# A nanobody against ribosome hibernation promoting factor

The target was ribosome hibernation promoting factor from an Opitutae bacterium.

Target sequence: MKNNLIISGLHLDLTVPLKKLVHDKMEKIFKHQEKIIRARIELDHDARSSSHQNEFTAKGHLELKGATITISSSSENMYKSIDDLIEKLDRGLRRRARLRRVKRKQHSLQDLPTAA

Starting nanobody, numbered sequentially along the chain: QVQLVESGGGSVQAGGSLRLSCAASGSSVSNYAMGWFRQAPGKEREGVAALSGDGSITYYANSVKGRFTVSLDNAKNTVYLQMNSLKPEDTALYYCAAENDPDAGDIDENAVDYWGQGTQVTVSA

Folding the sequences together gives this model.
């Protein structure tokens, strides 16, 4: 399936190696069972930050069926911000899948397990 | 441990705006993922918008994206829902909700730990 991923940069040069890094790390995000209609990754370098912990921001917009999730991560290093963003996206998608399974189980709480 | 009180509901004509407030007490909103749900007559309650405790994660139902904005004021310990371009189908009882996991990516009704009592929003044609 063609992955619908858009990568952009603000206040930084979006080099080919950086694009490839984001593409490669997003592979595990697109492996999730839930269909991702579009993913947009925005990378920003704020050289004016008074502390290094907000110097590099990676923001992700995941358009899903019925909802859109936006995650932002900032740190002193763009690679750290990207890694943190990817981990938050992955965790959020895993959580959505688990909660939907719990919801189905709760709707059948009155039914005894067939193995019992 | 958090108590949630909504306000700002009311009646408005289609195309209008309202801002809902959810004042929290007993604990900081930053300890929770905070969100807004709504329930129209005869329908299941649905998630509308949410944000993580540090504001780094936001969620919008596609039916409200671009029209509604969720935000946080830590100094007032209050979560807001700015509702613009209101439509009759936005008519519902709106609930503020908190989940103990502040890093949640969205708020599912089954994961909510604390609910407000709700504020009515009515949008006339």
């Amino acid at each position: 399936m063609k992955n619908n991923l858009i990568i952009s940069g603000l206040h930084l040069d979006l080099t080919v190696p950086l694009k490839k890094l984001v593409h490669d790390k997003m592979e595990k995000i697109f492996k999730h069972q839930e269909k991702i209609i579009r993913a947009r990754i925005e990378l920003d370098h704020d050289a004016r930050s008074s502390s290094h912990q907000n110097e590099f921001t990676a923001k992700g917009h995941l358009e899903l069926k019925g909802a859109t999730i936006t995650i932002s991560s900032s740190s002193e290093n763009m690679y750290k911000s990207i890694d943190d963003l990817i981990e938050k996206l992955d965790r959020g998608l895993r959580r959505r899948a688990r909660l939907r399974r719990v919801k189905r189980k709760q709707h059948s709480l009155q039914d005894l397990p067939t193995a019992a | 441990q958090v108590q949630l009180v909504e306000s700002g509901g009311g009646s408005v004509q289609a195309g209008g705006s309202l801002r809902l407030s959810c004042a929290a007490s007993g604990s900081s909103v930053s300890n929770y993922a905070m969100g807004w749900f709504r329930q129209a007559p005869g329908k299941e309650r649905e998630g509308v918008a949410a944000l993580s405790g540090d504001g780094s994660i936001t969620y919008y139902a596609n039916s409200v994206k671009g029209r509604f904005t969720v935000s946080l004021d830590n100094a007032k310990n209050t979560v807001y829902l700015q509702m613009n371009s209101l439509k009759p189908e936005d008519t519902a009882l709106y609930y503020c909700a908190a989940e103990n996991d502040p890093d949640a990516g969205d708020i599912d009704e089954n994961a909510v730990d604390y609910w407000g009592q709700g504020t009515q929003v009515t949008v006339s044609a």

All structures and binding effects here are model predictions, and experiments might show something different.

## CDR3 and CDR2 along the target's helix and strand

The first variant, D106N/N110D, was predicted to diminish binding, so the starting design remained the reference, the best design so far. Originally, the binder's Asp106 formed salt bridges with the target's Arg95 and Arg96, and its Asn110 rested against the target's Lys103. The variant could not be placed reliably on the target, leaving its contacts unknown.

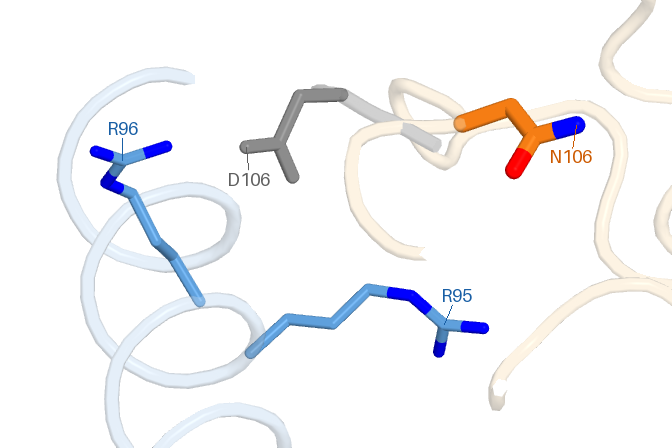
D106N is shown with the old side chain in gray, the new one in orange, and the target's Arg95 and Arg96 in blue. Here and below, any dashes link polar atoms that lie close in one sampled model; the text follows the consensus of the predictions, so the two can differ.

For S56Y/N110H, the predicted effect was strongly negative. The binder's Ser56, in CDR2, had paired its backbone with target Ser72 and hydrogen-bonded to target Lys88. Both swaps introduced bulkier rings, but without a trustworthy model of the complex, crowding was only a guess.

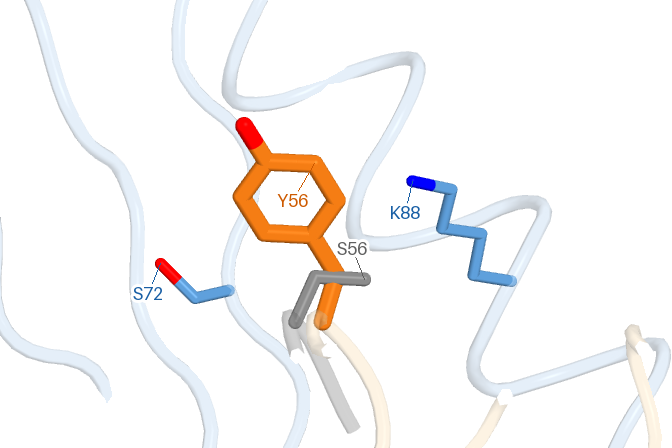
S56Y is shown beside the target's Ser72 and Lys88.

Y59M was predicted to boost binding greatly and became the reference. In CDR2, Tyr59 had packed against target Ala67, whereas Met59 also reached target Ile69 and Arg96. A flexible, nonpolar methionine can follow a surface that a rigid ring cannot, which probably explained the benefit of this single swap.

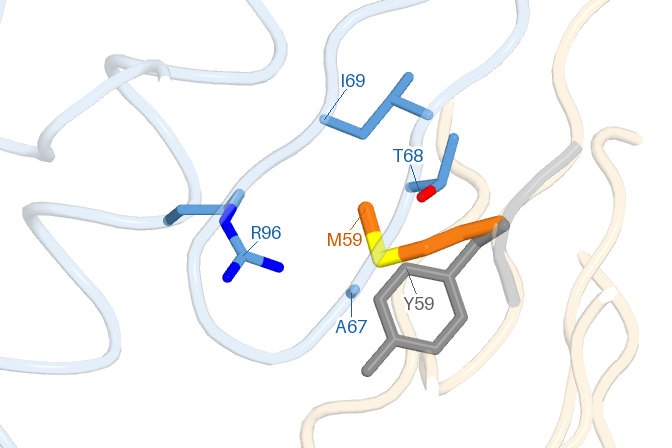
Y59M is shown with the target's Ala67, Thr68, Ile69 and Arg96.

I57T/N110D had a negative predicted effect and was dropped. The binder's Thr57 still lay against target Ile71, as isoleucine had. Its Asp110 settled against target Lys103, which asparagine had only grazed in the reference, and its Asp54 gained a salt bridge to target Lys88. A hydroxyl beside a nonpolar target residue may have outweighed these gains, though the aspartate swap could also have been responsible.

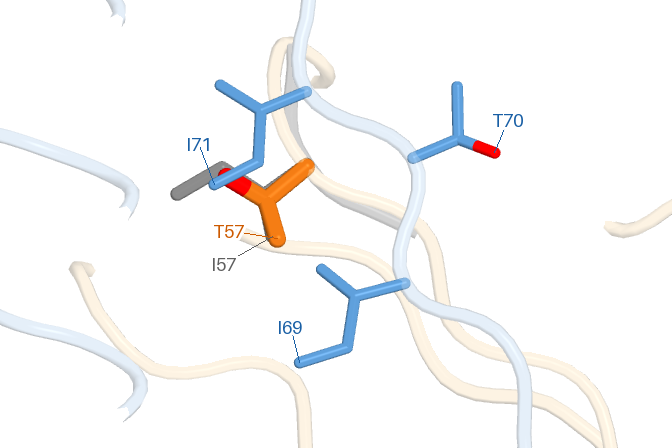
I57T is shown against the target's Ile69, Thr70 and Ile71.

With T58N/D101S, predicted binding was essentially unchanged, and the reference stayed. Binder position 58 kept its backbone hydrogen bond to target Thr70, a bond that needs no particular side chain. The binder's Asp101 had only brushed target Arg91 and Arg95, so little seemed lost when serine made no lasting contact. Binder Asn110 also gained a hydrogen bond to the backbone of target Leu99.

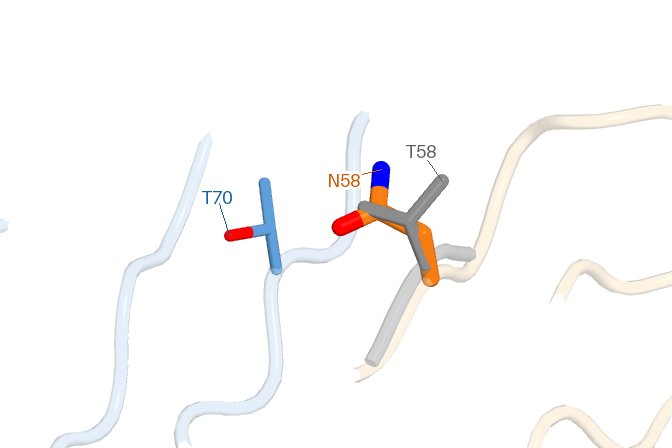
T58N is shown next to the target's Thr70.

S56D/D101E was predicted to diminish binding and was not kept. The binder's Asp56 retained the backbone pairing with target Ser72 and turned the hydrogen bond with target Lys88 into a salt bridge, while its Glu101 formed another with target Arg95. The contacts did not explain the decline, although exposed charge pairs often barely repay the cost of shedding water.

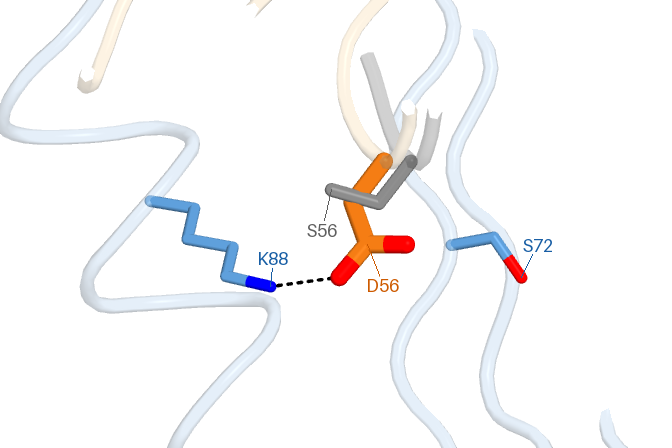
S56D is shown with the target's Ser72 and Lys88.

The predicted effect of S56T/D106S was positive, and both swaps entered the reference. The binder's Thr56 kept the pairing with target Ser72 but lost the bond to Lys88. Its Ser106 gave up aspartate's salt bridge to target Arg96 and merely skimmed Leu99, while its Asn110 gained a hydrogen bond to target Gln106. Threonine's preference for extended strands may have helped, as may a resettled CDR3, but neither swap was tested alone.

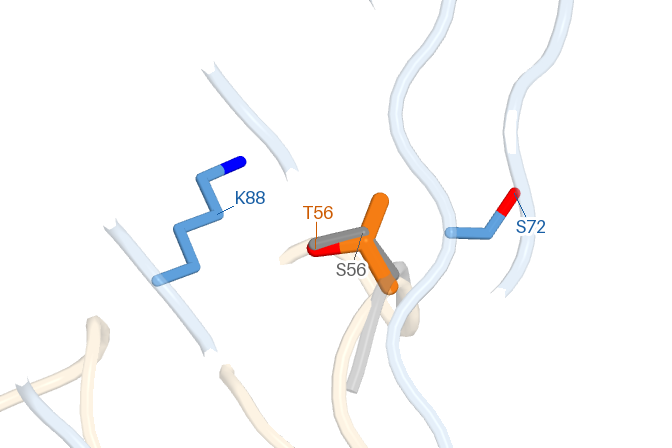
S56T is shown near the target's Ser72 and Lys88.

## The strand pairing and the far end of CDR3

T58N/A111Y was predicted to diminish binding sharply. The binder's Asn58 preserved the backbone bond to target Thr70. Its Tyr111 touched target Arg95 as well as Leu99, alanine's partner, but binder Ala104 lost its packing against that arginine and binder Asn110 lost its bond to target Gln106. Since T58N had appeared in a neutral pair, the likelier cause was the large ring disturbing CDR3.

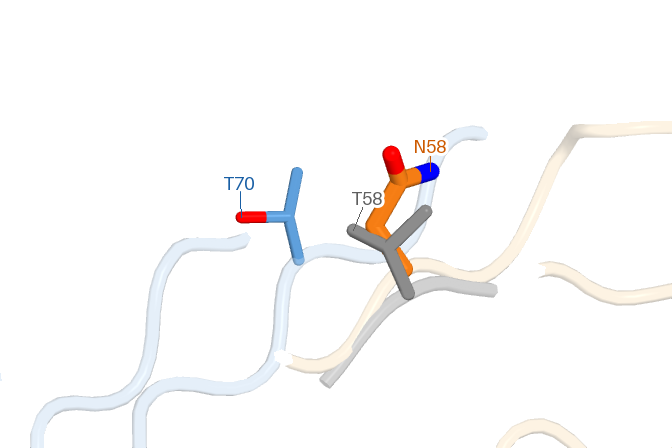
T58N is shown opposite the target's Thr70.

For T58G/D108V, the predicted effect was strongly negative. The binder's Gly58 kept its pairing with target Thr70 and added a hydrogen bond to it, and its Val108 lay against target Leu99 as aspartate had. However, binder Asn62 lost a bond to the backbone of target Ala67, and binder Asn110 let go of target Gln106. Glycine may have loosened the strand, or valine may have altered the loop.

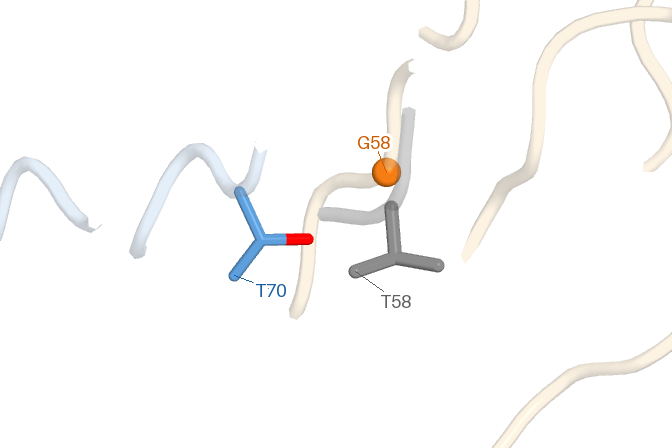
T58G is shown with the target's Thr70.

T58E/N110D had a negative predicted effect, leaving the reference in place. The binder's Glu58 maintained the backbone pairing, and its Thr56 gained a hydrogen bond to target Lys88. Its Asp110, however, exchanged the bond with target Gln106 for a glancing contact with Lys103. Aspartate lacks asparagine's hydrogen-bond donor, which may have mattered. Every variant containing N110D fared worse, though always with a second swap present.

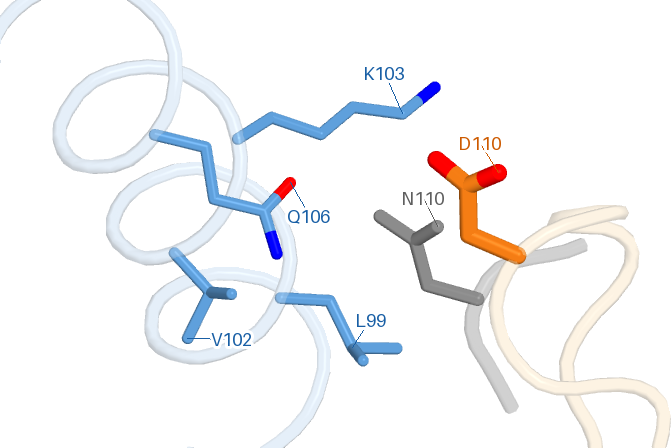
N110D is shown among the target's Leu99, Val102, Lys103 and Gln106.

On its own, S106R was predicted to diminish binding greatly. Where serine had skimmed target Leu99, the binder's Arg106 leaned on target Arg95, and the nanobody shifted. Binder Glu99 lost its salt bridge to Arg95, Ala104 lost its packing there, and Asn62 lost a bond to the backbone of target Leu64. New links from binder Asp103 to target Arg91 and binder Thr56 to target Lys88 did not compensate. A long, positive side chain probably suited this arginine-rich helix poorly.

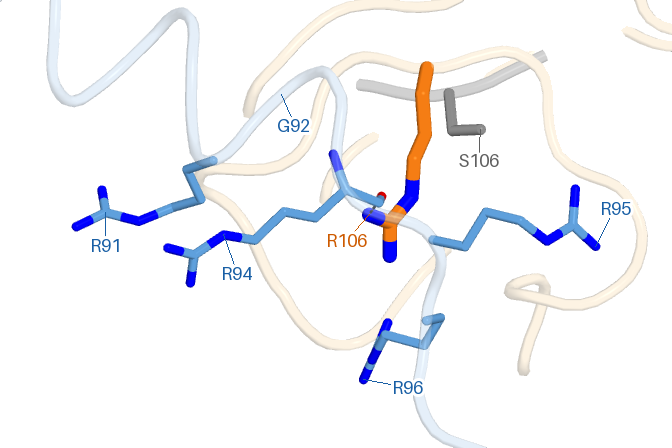
S106R is shown with the old binder laid onto the new pose, beside the target's Arg91, Gly92, Arg94, Arg95 and Arg96.

## Around the target's Ile71 and the neighboring helix

I57F left predicted binding about the same and was not adopted. The binder's Phe57 extended the contact with target Ile71 to Ile69 and Gly92. Hydrogen bonds also appeared from binder Thr56 to target Lys88 and from binder Asn62 to the backbone of target Lys65. The site apparently had room for a ring without rewarding it.

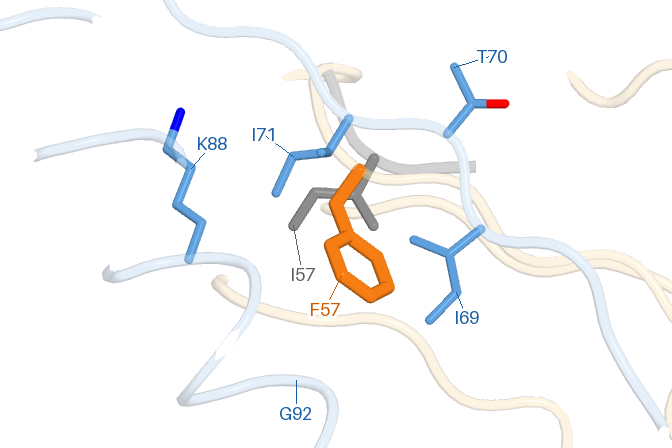
I57F is shown with the target's Ile69, Thr70, Ile71, Lys88 and Gly92.

I57V/A104L was predicted to boost binding and became the reference. The binder's smaller Val57 still met target Ile71, while its Leu104 packed against target Arg91 instead of alanine's partner, Arg95. Binder Asp103 gained a salt bridge to Arg91 and the backbone of binder Gly105 bonded to Arg95, although binder Met59 left target Ala67. Leucine can lie along the nonpolar stem of an arginine, which may have seated CDR3 better, but valine's share of the gain was unknown.

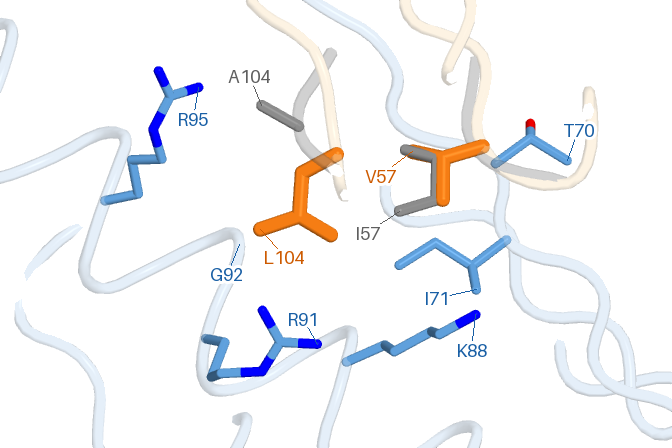
I57V/A104L is shown with the target's Thr70, Ile71, Lys88, Arg91, Gly92 and Arg95.

V57T/D103W had a strongly negative predicted effect. The binder's Thr57 stayed on target Ile71, while its Trp103 replaced the salt bridge with packing against target Lys88 and Arg91. Binder Leu104 lost its hold on Arg91, and binder Asn62 lost bonds to the backbone of target Leu64 and Thr68, though binder Met59 and Asp101 gained contacts. Tryptophan may have displaced the leucine, and threonine again put a polar group on a nonpolar surface.

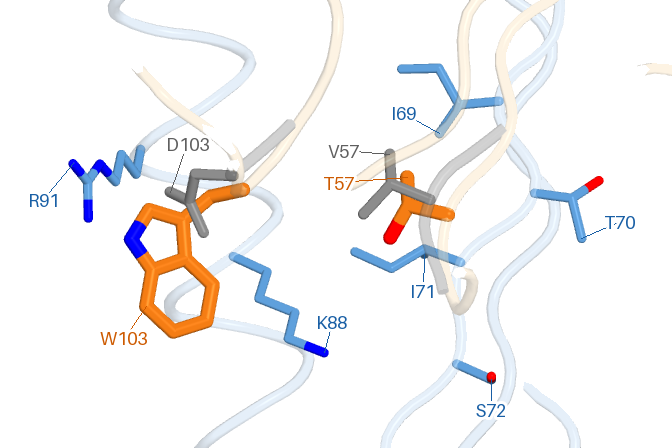
V57T/D103W is shown beside the target's Ile69, Thr70, Ile71, Ser72, Lys88 and Arg91.

G105F/N110T was predicted to diminish binding substantially. The binder's Phe105 reached target Ile69 but forfeited glycine's backbone bond to target Arg95, and the salt bridge from binder Asp103 disappeared. Binder Thr110 only grazed target Leu99 and Gln106, losing asparagine's hydrogen bond. Glycine permits backbone angles that other residues resist, so the loop may have needed it, although either swap could have done the damage.

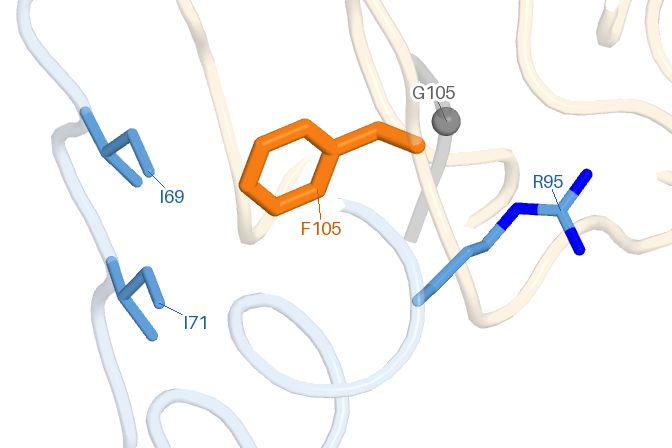
G105F is shown with the target's Ile69, Ile71 and Arg95.

The predicted effect of L104I/A111D was strongly negative. The binder's Ile104 packed against target Lys88 rather than Arg91. Its Asp111 stayed on target Leu99 and added a salt bridge to Arg95, while its Asp101 gained one to target Arg91. Hydrogen bonds were lost from binder Asn62 to the backbone of target Thr68 and from binder Asn110 to target Gln106. A charge beside leucine, or isoleucine's branching near the backbone, may have cost more than the bridges returned.

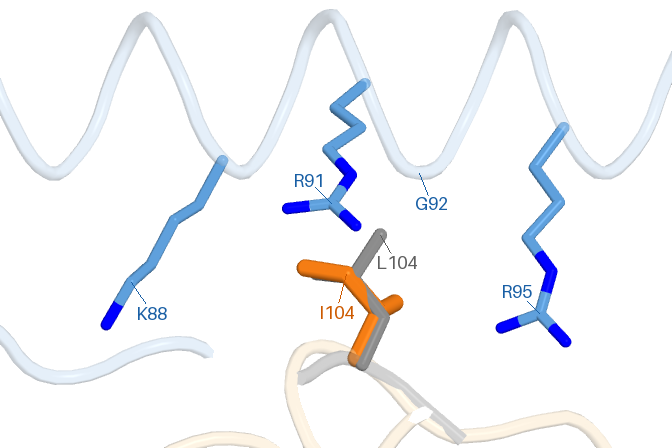
L104I is shown near the target's Lys88, Arg91, Gly92 and Arg95.

## The whole interface

The best design carried S56T/I57V/Y59M/A104L/D106S and was predicted to bind far better than the start, with a confidently modelled interface.

Final sequence: QVQLVESGGGSVQAGGSLRLSCAASGSSVSNYAMGWFRQAPGKEREGVAALSGDGTVTMYANSVKGRFTVSLDNAKNTVYLQMNSLKPEDTALYYCAAENDPDLGSIDENAVDYWGQGTQVTVSA

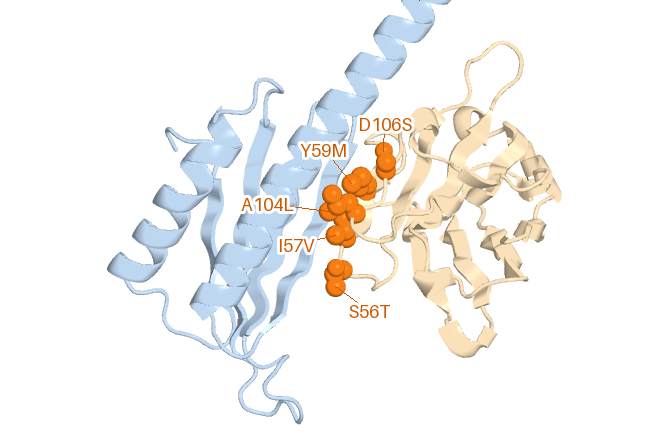
The whole final complex is shown with the target in pale blue, the binder in pale orange, and side chains that differ from the start as orange spheres.

Along the target's strand, the predictions favor backbone pairing from binder positions 56, 58 and 60 to target Ser72, Thr70 and Thr68, with binder Asn62 holding the adjoining loop. They favor threonine at 56 and 58, a nonpolar side chain at 57 against target Ile71, and above all flexible methionine at 59 against target Ile69.

Along the target's helix, they favor binder Glu99 and the Gly105 backbone at Arg95, and binder Asp103 and Leu104 at Arg91. Further on, they favor a small serine at binder position 106, binder Asp108 and Ala111 against target Leu99, and binder Asn110 bonded to target Gln106.

They disfavor arginine at binder position 106. On the weaker evidence of paired swaps, they also disfavor threonine at 57, glycine at 58, large rings at 56, 103, 105 or 111, and replacing Asn110. Although the target's surface is positively charged, every variant that introduced an acidic residue was predicted to bind less well, even when it gained salt bridges.